User: What is the target, and where does the nanobody sit?

Expert: It is an extracellular solute-binding protein from Dermabacter, possibly just one domain. The site is mostly helical, with some loop and strand residues. All structures and binding effects here are computed predictions, not measurements.

User: The target sequence is: KQLGIPIDIGPTALFYRIDVFEEAGLPSEPAELEAAIREWDAYFELGKELIAKKPGTYLIRNSSGIFSTAYRQSGKGFIDENQMFIGDQDHIRKAWDLSVKANAAGINAALDSQSADSAAAVNEGRLPADFGASWHLADMKVDAPETAGKWRVCKHPGEAVNQGGSFLTIPKGAKDPKKSFEVLSFILNAKNQAVEYTFSGNFPAAPEAHSMPEVDGAVEFLGGQKAAEVFSAAAETVRPLYEDPNSESVIAPFTAELEQIESTGKDP

The starting nanobody, our first baseline, is: QLQLVESGGGLVQAGGSMRLSCAASRNIVNYWMGWHRQAPGKQRELVAKIYGDLPEYADSVKGRFTISRDNTKNTVYLQMNSLKVEDTAVYYCAAKSRGESSTYWGQGTQVTVSS

In silico complex, binder last:
């Protein structure tokens, strides 16, 4: 059995346009919004309010994003560590039902995340919210630079999920592998993790790195918010999730079906 | 899967110039590319990074170092001018794909600035 030291993790949060939320009369300060959307149903009701106040503005890009987040919140995927298919279990069914509910609520733009229409919608404020890990921020600076200062982060509904993550391994021959693991993890790796965050945006796995200057500062793109507070809190709730190399090919039919439901009104 | 190979390091007199290159094994258009350095007994630090034509620099090198990229050659450069003894370090090329968390590292190249 392999021993590994996590050196970064990707807890997800909600990135949102505070200016759009204020204009719509919605809860807009990070703590207020976070409290208002702790449950998925409340988030969907917020999405209905957004559309009512700002027609053509959608809280959700597409249903597949909801589906992906929801099943990952269970800590299970489609294929387990024993290479067994588990995509027919309750965690997938519940995530599917939730994504269908989002579509039925009419709060999704039904845009492909990589389309030119999706990029334009983000820049124009018609997609004022998205789920993402801390490294998503670097991508936003490239994709939507004119929106700098107008975004904030808070927890999204339910528990955060992990997008990404890296490990440092310890050889099996270590004299006291558990003690060596703990010392290396907290003394030597935490500072490197904080420095690495400044390059990659990958959030440090070591909790003591979260208060280091490289990590805990105000983020100008986020209007001066100290984003590490949100990501550190999110990291405490993330469940480990096994991602099999074949998961993508197994997931693709589900994603395609959700896209059909969104674009054509096909029955779930 | 992405491989990075640095070159161009060596010995240089203080006040001199040096250019580092980092050759990538694949197209780098969708990658954040960067240079880090680690001096003896010191923590590794980010020197510069670039995506597209948008560079960012550590305060300690602003005005002296220039990061650039040539996507047709899958290569990233670090032009280092007005070198100081304090710039002595092993310099590492790094790459991070847009939309992913994975980071790729080169083996490093030594830069030594003598007085």

Numbering runs sequentially along each chain, without an antibody scheme. Is the nanobody's T103->A mutant predicted to bind more strongly?

Expert: No, it is predicted to bind more weakly. In CDR3, T103 only grazes target E196, F199, S200 and N202. The mutant cannot be placed reliably, and such light contacts hardly explain the loss.

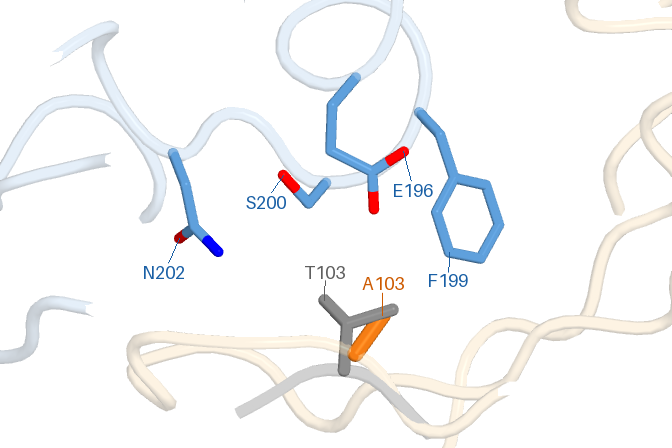
T103->A overlaid on the baseline pose, with the old side chain gray, the new orange, and target E196, F199, S200 and N202 blue. Only one of the repeated predictions is pictured each time, with dashes for its possible hydrogen bonds; the description keeps to bonds found in a majority of the models.

User: How does W32->L/Y51->W affect binding strength?

Expert: Predicted strength decreases. W32 in CDR1 rests against target A138 and V142, and Y51 in CDR2 also meets V142. No dependable pose emerges, and neither substitution can be blamed alone.

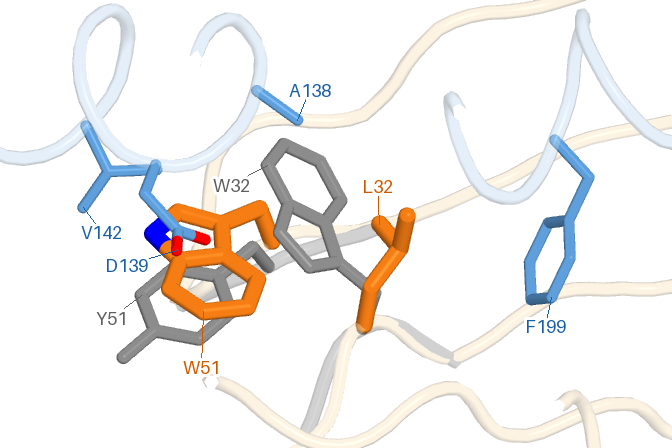
W32->L/Y51->W overlaid near target A138, D139, V142 and F199.

User: True or false: G34->I would cost some binding.

Expert: True, a loss is predicted. G34 in CDR1 just brushes target F199. Isoleucine may crowd that ring, though the mutant's placement is uncertain.

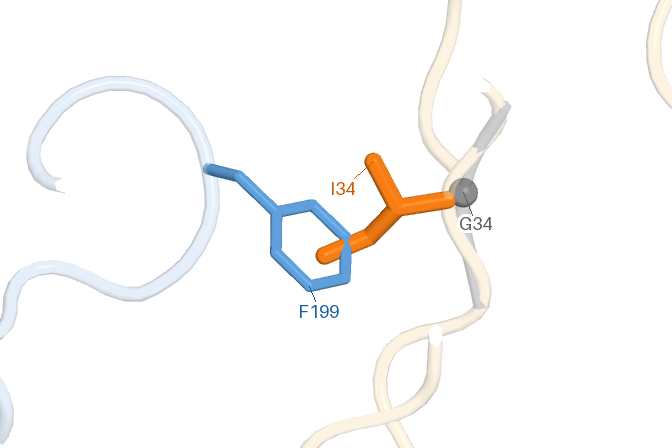
G34->I overlaid beside target F199.

User: Would R98->Y tighten or loosen the grip?

Expert: Loosen it, by prediction. R98 in CDR3 lies against target D139 and forms a salt bridge with D143. The mutant has no trustworthy pose, but neutral tyrosine probably suits this acidic patch less well.

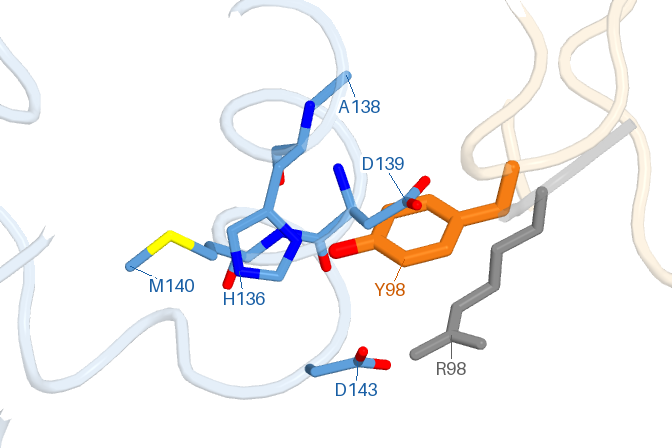
R98->Y overlaid near target D139 and D143.

User: Is A94->L a gain-of-affinity substitution?

Expert: No, it reduces computed affinity. A94 in CDR3 sets its methyl group against target F199. Leucine may be too large for that space, although its contacts are unresolved.

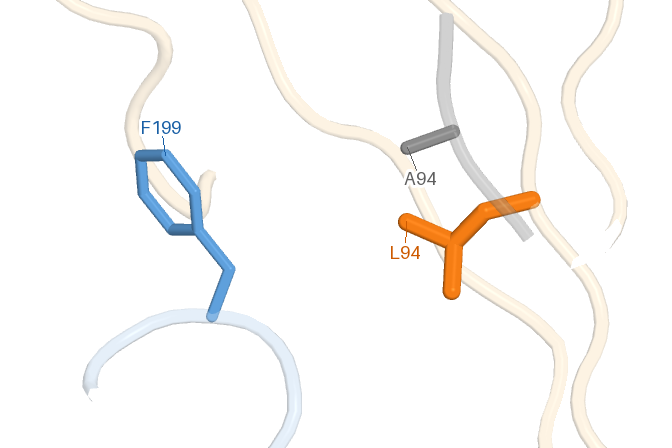
A94->L beside target F199.

User: Is R98->G/G99->N/S101->D expected to bind more strongly?

Expert: No, weaker binding is expected. Alongside R98's salt bridge, the nanobody's G99 backbone hydrogen-bonds to target D139. Its S101 touches target W135 and hydrogen-bonds with G165 and N202. Losing a positive charge and adding a negative one may hurt near acidic residues, but no reliable pose confirms this.

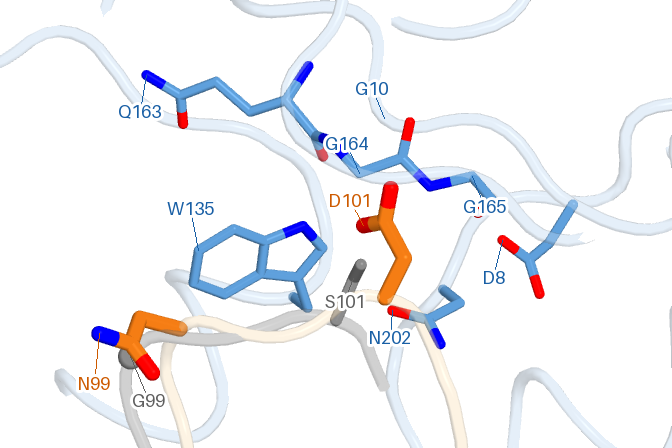
G99->N/S101->D overlaid near target W135, G165 and N202.

User: Identify the impact of K49->D/A95->V/E100->R.

Expert: Modelled binding strength decreases. K49 in CDR2 hydrogen-bonds to the target backbone at T198 and F199 and leans on F199. In CDR3, A95 and E100 only skim target F199 and W135, respectively. Short, acidic aspartate probably cannot replace lysine's bonds, but the substitutions come together and the pose is uncertain.

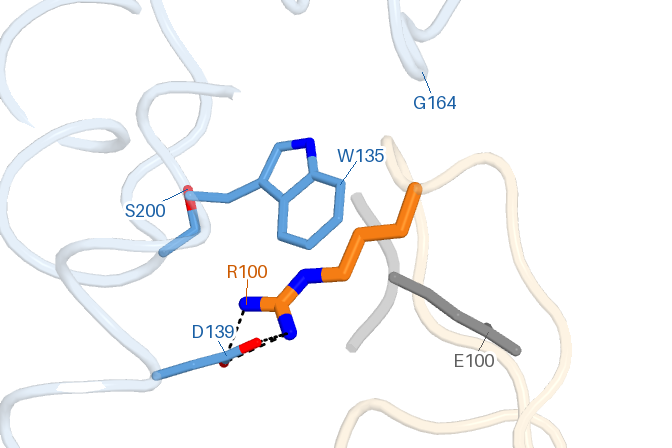
E100->R near target W135, D139, G164 and S200.

User: True or false: A95->V/G99->I/S101->D would cost binding.

Expert: True, according to the prediction. G99 and S101 help tie CDR3 to the target through hydrogen bonds. Added bulk or charge could disturb that fit, though the new contacts are unknown.

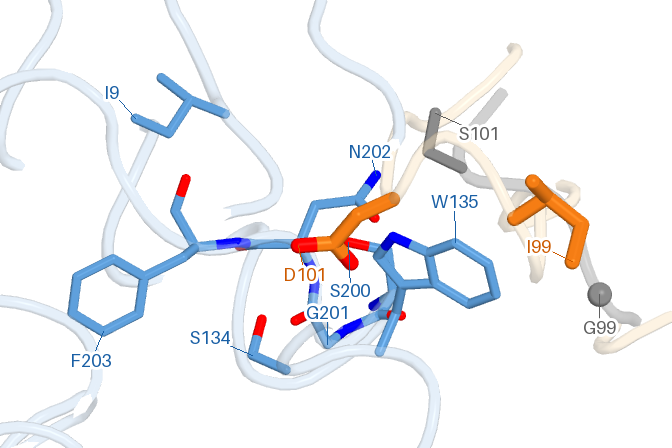
G99->I/S101->D overlaid near target W135, S200 and N202.

User: Would Y51->M tighten or loosen the hold?

Expert: It is expected to loosen it. Y51 meets target V142, and flexible methionine may be a poor stand-in for its flat ring. The mutant yields no convincing placement, and the starting nanobody remains the baseline.

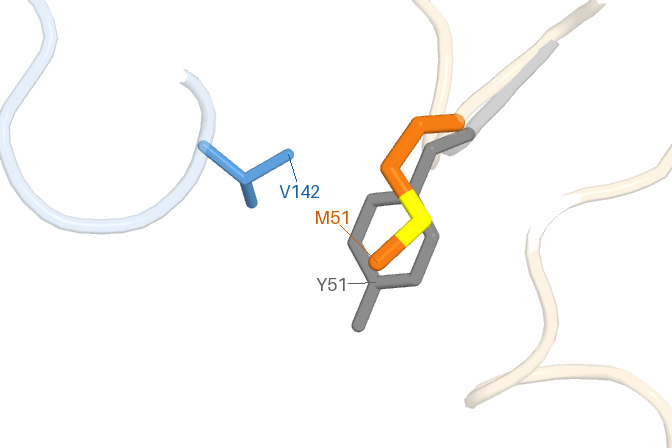
Y51->M overlaid beside target V142.

User: Does S97->E/T103->I bring a gain in affinity?

Expert: Yes, predicted affinity improves greatly, and this becomes the baseline. Where threonine made only glancing contact, I103 settles against target E196 and S200, suggesting that a larger nonpolar side chain fills the space better. Position 97 in CDR3 has no persistent target contact before or after, but E97 could contribute indirectly.

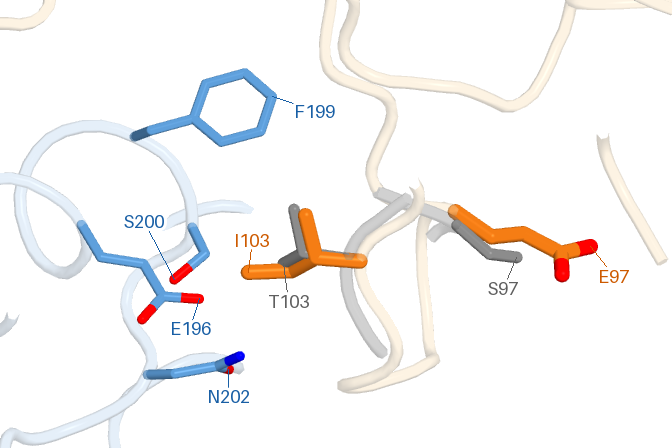
S97->E/T103->I with target E196, F199, S200 and N202.

User: Is A94->Y/R98->H/I103->G predicted to bind more strongly than this baseline?

Expert: No, it is predicted to bind far more weakly, so the baseline stays. With no credible pose, the causes are inferred: tyrosine may crowd target F199, histidine probably weakens the pairing with D143, and glycine has no side chain to offer E196 and S200.

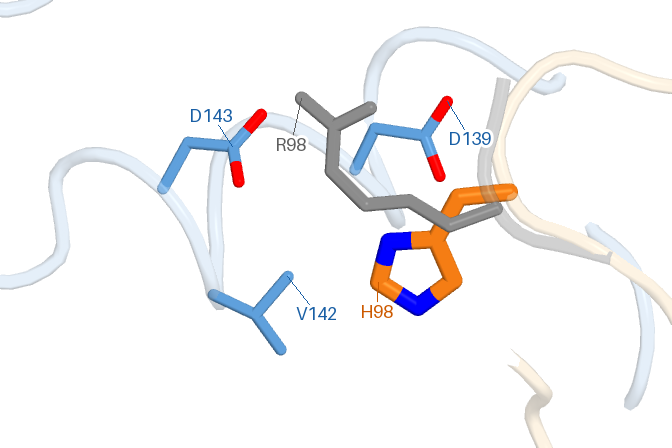
R98->H overlaid near target D139, V142 and D143.

User: What does W32->L/E100->R/S102->P do to binding strength?

Expert: Computed strength increases, and all three substitutions carry forward. In the baseline, W32 contacts target V142 and F199; L32 keeps only F199. R100 trades glutamate's faint touch on target W135 for a salt bridge with E248. Position 102 makes no lasting contact either way, though proline may stiffen CDR3.

Elsewhere, the nanobody's Y51 gains contact with target A138 and D139, including a hydrogen bond to D139, while its K96 leaves target F199. W32->L and E100->R both appear in earlier losing combinations, so a group's outcome need not describe each member.

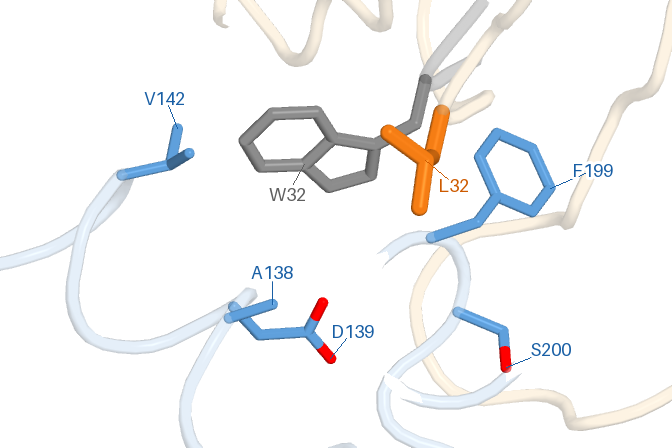
W32->L near target A138, D139, V142 and F199.

User: True or false: L54->F/P102->S/I103->A would give up some binding.

Expert: True, modelled binding falls, and the baseline stands. I103 now rests on target F199 and S200, whereas alanine scarcely reaches E196. The nanobody also loses K49's hydrogen bond to target F199, and Y51's bond and packing with target D139. Positions 54 and 102 hold no steady target contact in either form, making the smaller side chain at 103 the likeliest cause, consistent with T103->A.

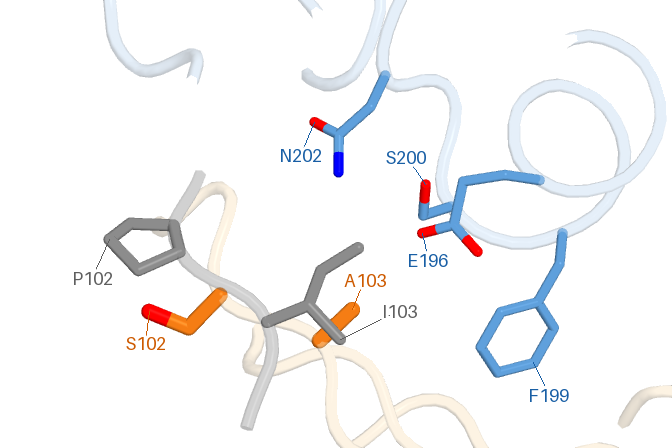
P102->S/I103->A with target E196, F199, S200 and N202.

User: Is S101->T a gain-of-affinity substitution?

Expert: Yes, predicted affinity improves, and it is kept. Serine lies against target G164 and hydrogen-bonds to the G165 backbone. Threonine gives up that bond but nestles against target W135, G164 and N202, retaining its own backbone bond to N202.

The nanobody's E56 also gains a salt bridge with target K141, while its K96, G99 and R100 lose their respective links to target W135, D139 and E248. A snugger fit from the extra methyl group, together with the new bridge, plausibly outweighs those losses.

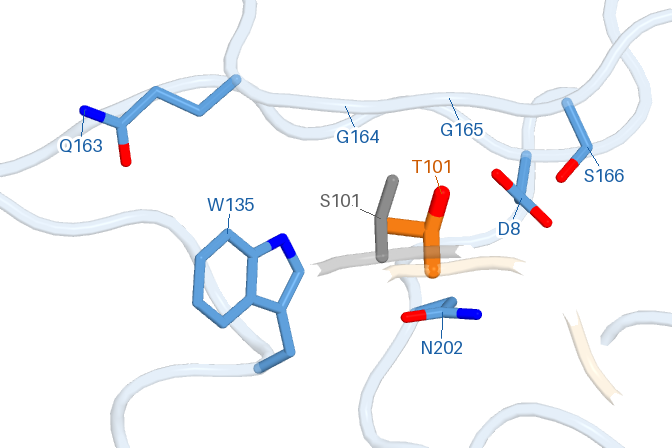
S101->T near target W135, G164, G165 and N202.

User: Which design is best overall?

Expert: The one carrying W32->L/S97->E/E100->R/S101->T/S102->P/T103->I, predicted to bind far better than the start. Its sequence is: QLQLVESGGGLVQAGGSMRLSCAASRNIVNYLMGWHRQAPGKQRELVAKIYGDLPEYADSVKGRFTISRDNTKNTVYLQMNSLKVEDTAVYYCAAKERGRTPIYWGQGTQVTVSS

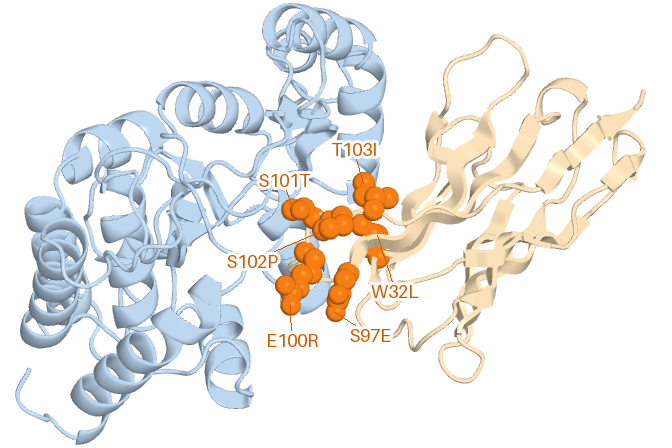
The final complex, with the target pale blue, the nanobody pale orange and the substituted side chains as orange spheres.

User: What does this target want from a binder?

Expert: The predictions favor surrounding target F199 with the nanobody's L32, H36, L46, K49, A94 and I103. That means small residues at 34 and 94, a larger nonpolar one at 103, and lysine at 49 to reach the target backbone. Nearby, nanobody Q43 engages target K191 and N192, and nanobody K96 meets target S200.

Around target D139, V142 and D143, they favor tyrosine at nanobody position 51 and positively charged arginine at 98, with acidic E56 facing target K141. Threonine is preferred at 101, the only gain isolated to one substitution.

They argue against adding bulk at 34 or 94, shrinking 103, replacing Y51 or removing the charge at 98. Aspartate at 49 or 101 also looks unfavorable, though that evidence comes only from combinations.